# Fitting a nanobody to the helicase SUPV3L1

The nanobody in this post covers a mostly helical surface on the ATP-binding domain of SUPV3L1, a human mitochondrial RNA helicase. Leucines and a tryptophan share this patch with charged side chains. All the complexes here are computer models, so both structures and binding outcomes are predictions, not measurements.

Target sequence: DARAMQRKIIFHSGPTNSGKTYHAIQKYFSAKSGVYCGPLKLLAHEIFEKSNAAGVPCDLVTGEERVTVQPNGKQASHVSCTVEMCSVTTPYEVAVIDEIQMIRDPARGWAWTRALLGLCAEEVHLCGEPAAIDLVMELMY

Starting nanobody: QLQLVESGGGLVQAGGSMRLSCAASRNVANLVMGWHRQAPGKQRELVAKIFGDVTNYADSVKGRFTISRDNTKNTVYLQMNSLKVEDTAVYYCAALDFAEGKRYWGQGTQVTVSS

Predicted structure:
Amino acid sequence: DARAMQRKIIFHSGPTNSGKTYHAIQKYFSAKSGVYCGPLKLLAHEIFEKSNAAGVPCDLVTGEERVTVQPNGKQASHVSCTVEMCSVTTPYEVAVIDEIQMIRDPARGWAWTRALLGLCAEEVHLCGEPAAIDLVMELMY
Amino acid sequence: QLQLVESGGGLVQAGGSMRLSCAASRNVANLVMGWHRQAPGKQRELVAKIFGDVTNYADSVKGRFTISRDNTKNTVYLQMNSLKVEDTAVYYCAALDFAEGKRYWGQGTQVTVSS
């Protein structure tokens, strides 16, 4: 009888590019497994490259590109993806959802809702503008 | 503008099963759909929610209840198995439009579980 894992939600607020993601990314790198979900393929690529350069094997998954770094295509412990591409069935220790205010976006917001509700992670780090906090709380309850 | 109508409630013996339905007045594929319940003297609590391929459940019902949807009928279901007396409550269908930040509620359907 497996007990449901309780997710810890940690919100990192601040303006875009303010360093608010730094602590979330450090937790991601130090974890046994993790997923980064970003709004842009260029940001996902940056995390992918930094992770692998630091000796933390990391796969890349975007709408246009899938790169596996382990031999024989074995899944790496870490993945960097655009938010639409995240797995909602793979368990992780740490998940990072970047630019959480995008949840209100008419075209792409569904992906942030899906990630927020569905990511299987012990800790879920949300990075974004403080104005998103109320909607996040409403979605959770 | 969005109407939600629950059906399927009633009396059931403990250990039994019941399926609730929630008919929506328009397409709800892009909304977070869910079920809440309110037992006598208690506050309304989340039971289950569904969005796309993602489902979440309250710990008290996990493994016993299943939320599902049929978008062709604009209908959301709650299959309730292994019912307990403490599941007795009025069950409400809810929809959340995340772009608007607006929540809609149905009128509720009574579920009574007898020992």

Numbering is sequential along each chain, with no antibody scheme. Each mutant changes the binder, mostly in its loops CDR1, CDR2 and CDR3, and is compared with the parent, the best design so far.

## Mutant 1

CDR3 changes from E to L at position 100 and R to K at position 103. Binder E100 grazes target R104, while binder R103 makes a salt bridge with target E138 and hydrogen-bonds to its backbone.

Modelled with the target, this mutant is seemingly a weaker binder. It cannot be placed reliably, so no contacts explain the loss.

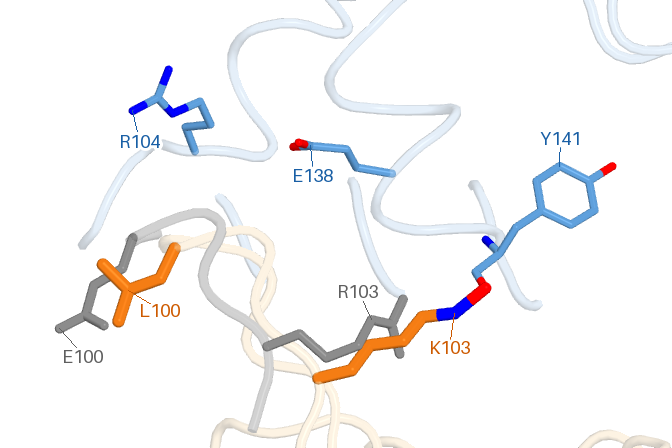
Binder changes E100L and R103K, with old side chains in gray, new ones in orange, and target R104, E138 and Y141 in blue. The close-ups each come from a single predicted structure, whose polar contacts are dashed; the discussion ignores those that don't recur across predictions.

## Mutant 2

The same pair, facing target R104 and E138, changes from E to D at position 100 and R to L at position 103.

In the model, the binder appears to hold on just as tightly. Its D100 still brushes target R104, and its L103 only skims target E138, suggesting that the salt bridge there is dispensable. The parent stays.

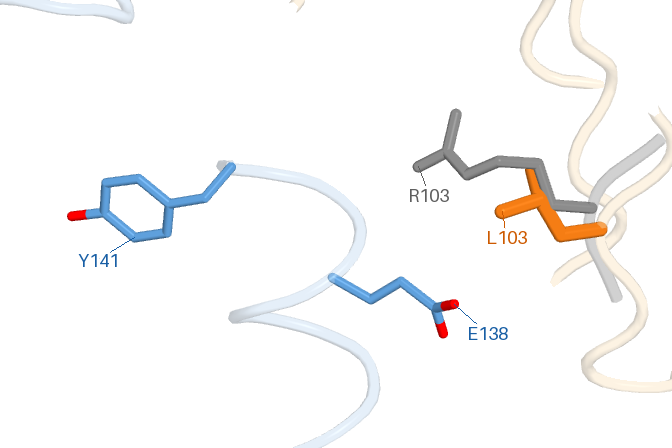
Binder change R103L beside target E138 and Y141.

## Mutant 3

The changes are K to F at position 49, F to I at 51, D to E at 53 and R to H at 103. In the parent, K49 touches target L117 and L139, and F51 lies against target W110, T113 and R114. Binder D53 and R103 pair with target R114 and E138, respectively.

Predicted binding is essentially unchanged, and the parent stays. The pose shifts, putting binder F49 against target L117, binder I51 and E53 against target R114, and binder H103 against target L139. Binder N30 now reaches target W110, perhaps offsetting the lost ring at position 51.

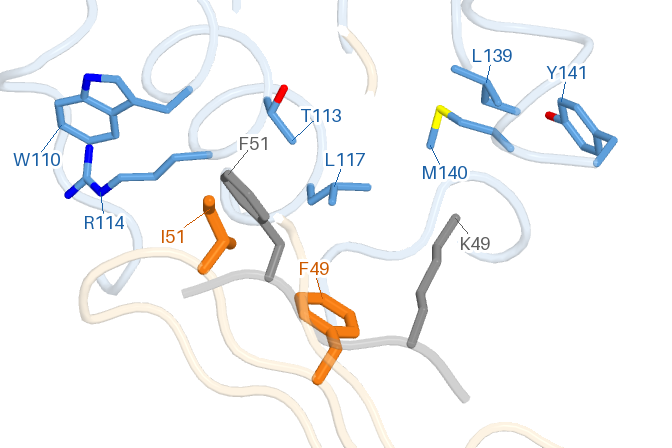
Binder changes F51I and K49F near target W110, R114, L117 and L139.

## Mutant 4

This mutant has K to W at position 49, F to D at 51 and A to D at 99. The old residues meet target L117 and L139, the target's W110 helix and, faintly, target R104, respectively.

It is predicted to be a far weaker binder than the parent, with no dependable pose. Burying a charge where phenylalanine sat may contribute.

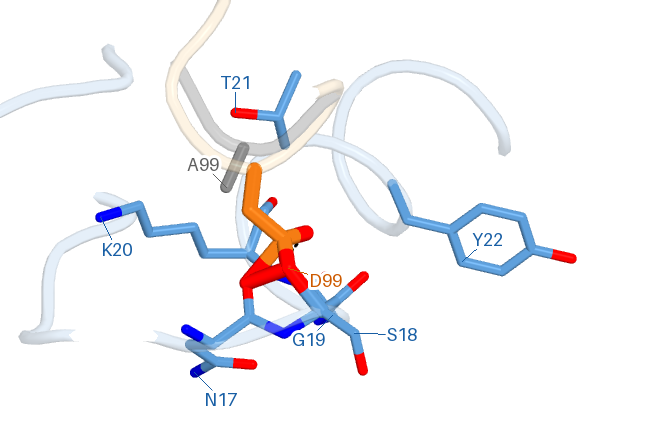
Binder change A99D near target N17, K20 and Y22, with the parent overlaid on the mutant's pose.

## Mutant 5

CDR2 takes K to D at position 49 and F to Y at 51. The lysine hydrogen-bonds to the backbone of target L139, and the phenylalanine covers target W110, T113 and R114.

The prediction classes this pair as strongly affinity-reducing, and the pose is uncertain. Aspartate cannot donate lysine's hydrogen bond, and tyrosine's hydroxyl may fit poorly, so either could matter.

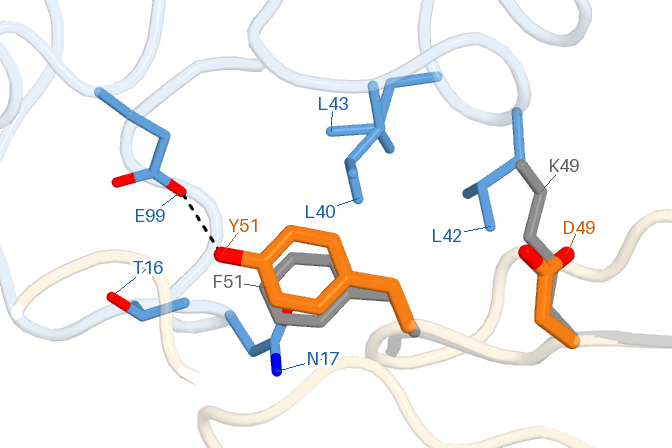
Binder changes F51Y and K49D near target L40, L42 and L43, with the parent overlaid on the mutant's pose.

## Mutant 6

The changes are D to Y at position 53, V to F at 54, L to W at 96 and F to M at 98. Binder D53 pairs with target R114, and binder V54 touches target V88, L117 and G118. Binder L96 and F98 both contact target L139.

Predicted binding holds, and the parent stays. Binder Y53 gives up the salt bridge, but F54 rests on target V88, R114 and G118. Binder W96 and M98 keep target L139 covered, so these sites seem to accept varied hydrophobic shapes.

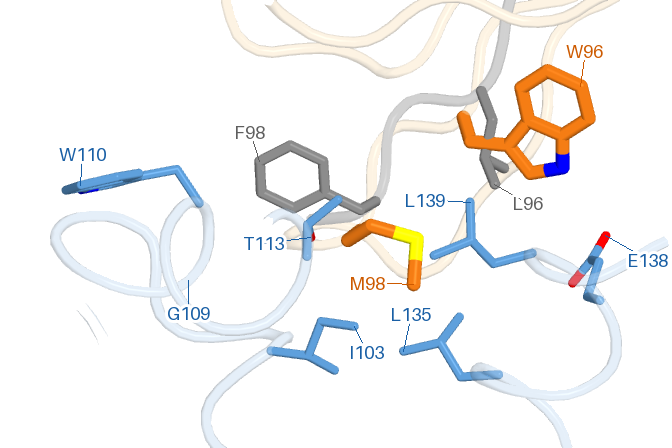
Binder changes F98M and L96W near target I103, L135 and L139.

## Mutant 7

Here the binder gets D to I at position 53 and F to D at 98. The original aspartate pairs with target R114, and the phenylalanine sits on target T113 and L139.

The modelled mutant is seemingly a much weaker binder, with no settled placement. A carboxylate is probably a poor partner for target L139, though neither change is tested alone.

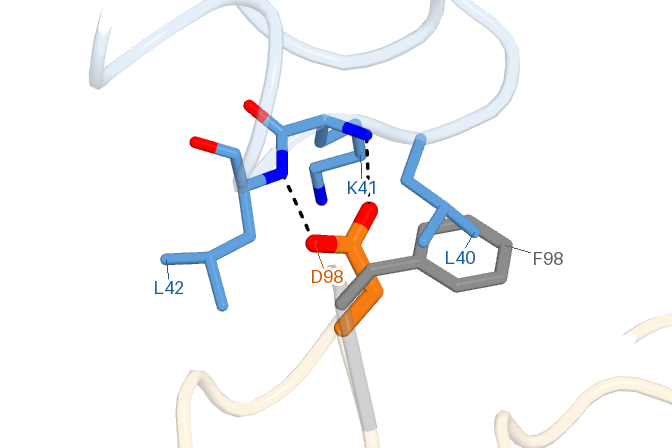
Binder change F98D near target L40, K41 and L42, with the parent overlaid on the mutant's pose.

## Mutant 8

This mutant combines K to M at position 49, F to L at 51, E to D at 100 and R to F at 103. The first two old residues contact the target's W110 helix, and the others meet target R104 and E138.

The binder appears to bind far less tightly in the model. Without a trustworthy pose the cause is unclear, especially as mutant 3 tolerates similar changes.

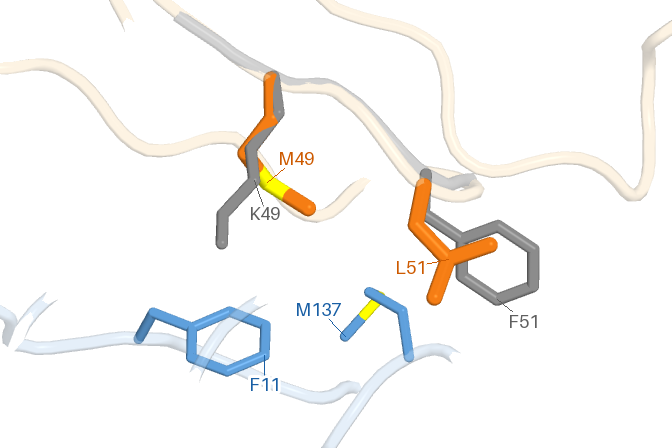
Binder changes K49M and F51L near target F11 and M137, with the parent overlaid on the mutant's pose.

## Mutant 9

CDR3 takes F to Y at position 98, A to G at 99 and R to K at 103. The old residues touch target T113 and L139, graze target R104 and pair with target E138, respectively.

The mutant shows similar predicted binding, and the parent stays. Binder Y98 turns to target W110, G99 makes no lasting contact, and K103 keeps the salt bridge. Since lysine is tolerated here, L100 becomes the likelier culprit in mutant 1.

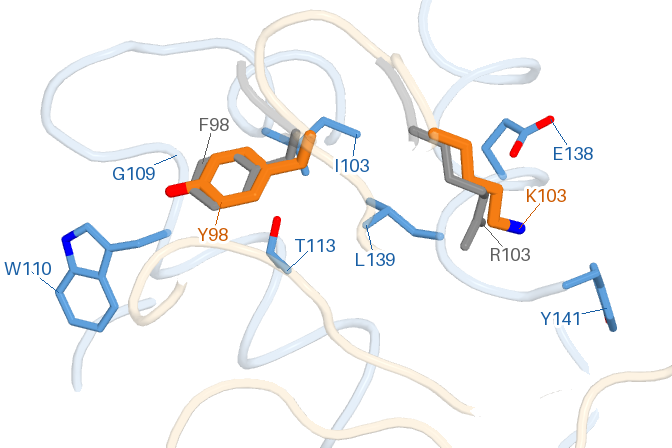
Binder changes F98Y and R103K near target W110, E138 and L139.

## Mutant 10

The changes are N to R at position 30, F to T at 98 and G to A at 101. Binder N30 has no stable contact, F98 rests on target T113 and L139, and binder G101 skims target L135.

This is predicted to be a far stronger binder, and it becomes the parent. Binder T98 hydrogen-bonds to the backbone of target I103 while still touching L139. Binder R30 grazes target P106, and binder A101 brushes target R104 and L135. The hydrogen bond may help, but these modest contacts do not fully explain the gain.

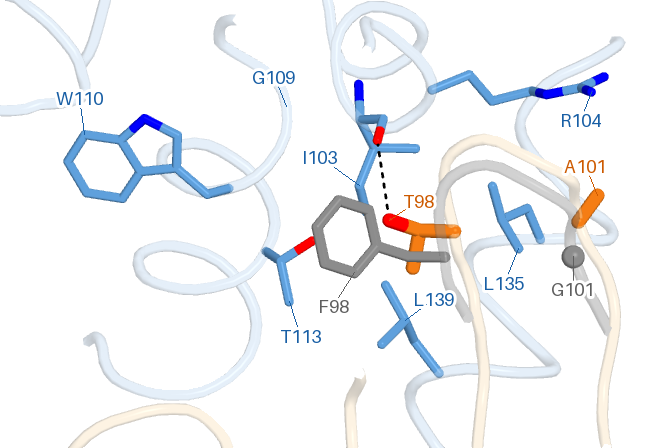
Binder changes F98T and G101A near target I103, R104, L135 and L139.

## Mutant 11

The binder takes V to I at position 28, which has no regular target contact, and N to Q at 56, which hydrogen-bonds to the backbone of target L117.

The pair is computed to be affinity-neutral and is not kept. Binder I28 remains uninvolved and Q56 preserves the bond, so either amide seems able to reach.

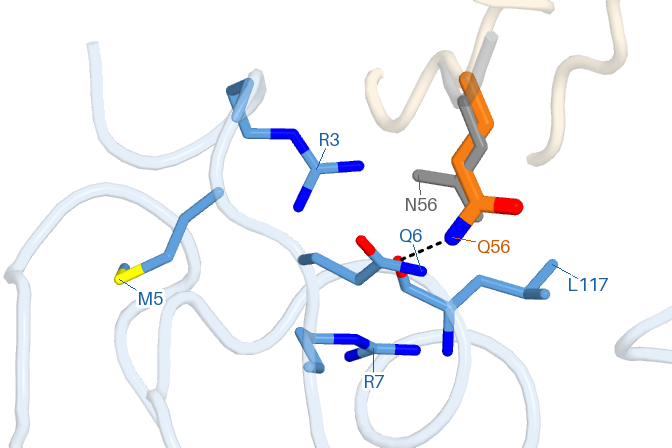
Binder change N56Q near target R3 and L117.

## Mutant 12

The changes are V to S at position 32, F to M at 51, A to F at 58 and R to I at 103. Binder V32 touches target L117 and L139. Binder F51 covers the target's W110 helix, binder A58 lacks a steady partner, and binder R103 pairs with target E138.

Predicted binding worsens sharply, and no reliable pose emerges. A polar serine may suit the two leucines poorly, but the other changes could also contribute.

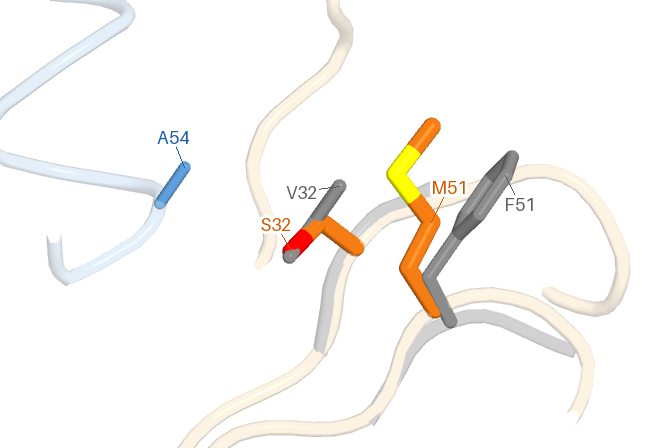
Binder changes F51M and V32S near target A54, with the parent overlaid on the mutant's pose.

## Mutant 13

This mutant has F to N at position 51, N to E at 56, L to W at 96 and A to D at 101. The old CDR2 residues contact the target between W110 and L117, while both CDR3 residues reach target L135.

In the model it seems a far weaker binder and has no clear placement. Adding polar and charged groups over hydrophobic surface is a plausible cause.

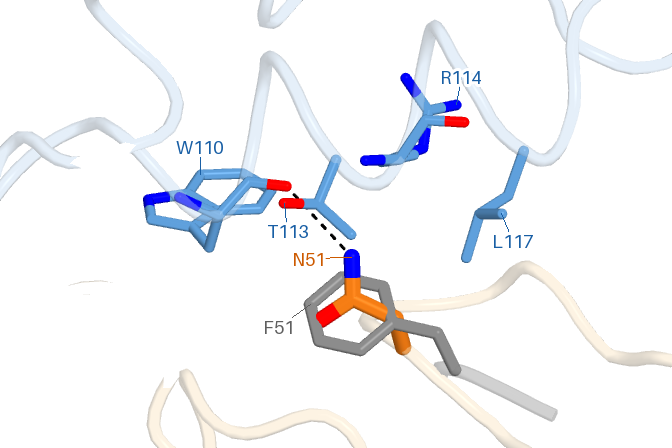
Binder change F51N near target W110, T113, R114 and L117.

## Mutant 14

The changes are A to I at position 29, G to D at 52, V to I at 54 and N to Q at 56. Binder A29 and G52 have no lasting contacts. Binder V54 touches target L117 and G118, and binder N56 bonds to that leucine's backbone.

The binder is predicted to bind slightly more tightly, and all four changes carry forward. Binder I29 stays uninvolved, D52 grazes target R114, and binder I54 presses against that arginine. Binder Q56 keeps its bond and reaches target R3, while binder R30 settles on target W110. Slightly fuller packing may explain the gain.

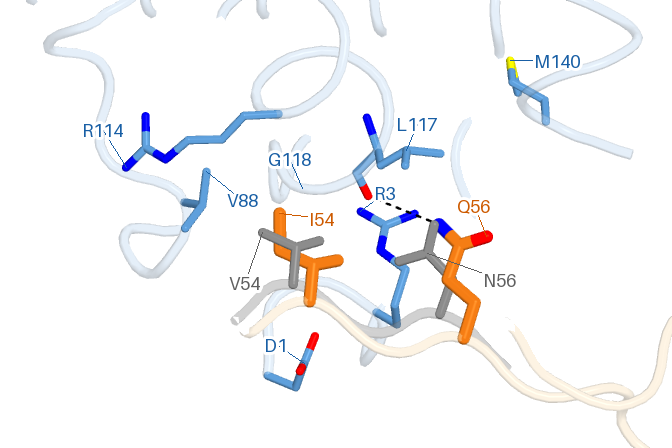
Binder changes V54I and N56Q near target R3, R114, L117 and G118.

## Mutant 15

CDR3 takes D to S at position 97 and T to F at 98. Binder D97 has no steady partner, while T98 bonds to the backbone of target I103 and touches target L135 and L139.

The mutant shows slightly better predicted binding and becomes the parent. Binder S97 only skims target L139. Binder F98 nestles among target I103, T113, V136, L139 and M140, and its backbone hydrogen-bonds to target R104. The ring seems better seated than in the starting design.

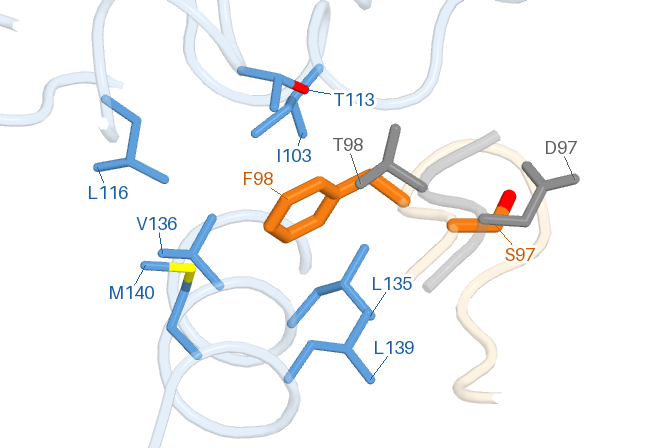
Binder changes T98F and D97S near target I103, V136, L139 and M140.

## Mutant 16

The changes are R to N at position 30, which lies on target W110, and F to V at 98, which fills the pocket between target I103 and M140.

This is predicted to be a far weaker binder than the parent. Binder N30 loses the tryptophan, and V98 touches only target I103, L135 and L139. Both shorter side chains probably leave useful surface uncovered.

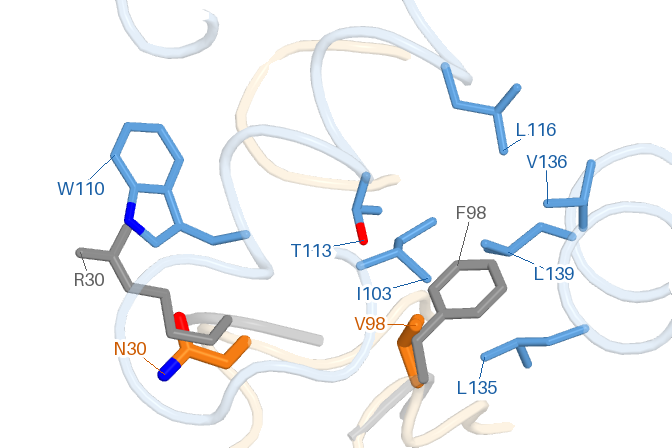
Binder changes F98V and R30N near target I103, W110 and L139.

## Mutant 17

The binder takes R to N at position 30 and Q to N at 56. The old residues contact target W110 and the backbone of target L117, respectively.

The prediction classes the pair as strongly affinity-reducing. Binder N30 merely brushes target W110, and binder N56 trades the hydrogen bond for contact with target R3. Because the two amides at position 56 behave alike in mutant 11, losing the arginine is the likelier cause.

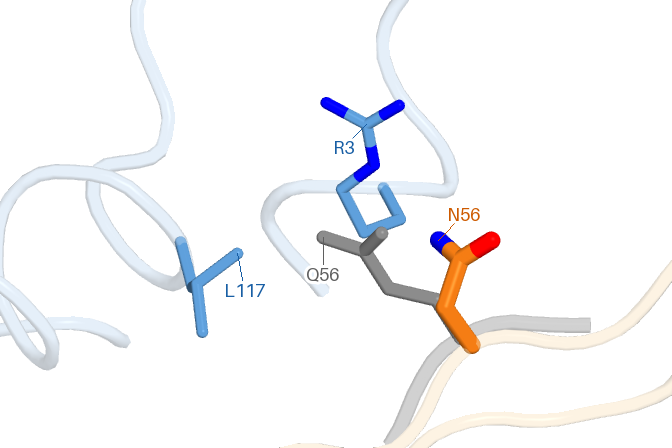
Binder change Q56N near target R3 and L117.

## What this surface wants

The best design is mutant 15, predicted to bind far better than the start. It carries A29I, N30R, G52D, V54I, N56Q, D97S and G101A, with phenylalanine restored at position 98.

Final nanobody: QLQLVESGGGLVQAGGSMRLSCAASRNVIRLVMGWHRQAPGKQRELVAKIFDDITQYADSVKGRFTISRDNTKNTVYLQMNSLKVEDTAVYYCAALSFAEAKRYWGQGTQVTVSS

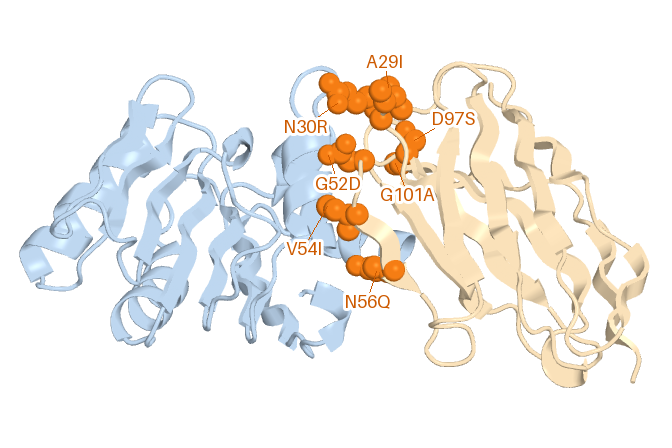
The whole final complex, with the target in pale blue, the binder in pale orange and side chains that differ from the start as orange spheres.

The predictions favor hydrophobic coverage of the target's helices. That means phenylalanine at binder position 51 over target W110 to L117, and another at 98 between target I103 and M140. Nonpolar side chains at binder positions 32, 54 and 96 cover target L117 and L139.

Around this core, the models favor arginine at binder position 30 against target W110, though it is never changed alone, and an amide at 56 for the backbone of target L117. The salt bridges to target R114 and E138 look optional.

The predictions argue against asparagine at binder position 30, aspartate at 49 or 98, and small polar residues at 32 or 51. Replacing binder F51 at all looks risky, since only the mutant carrying isoleucine holds its predicted binding. All these preferences are inferred from changes made in combination.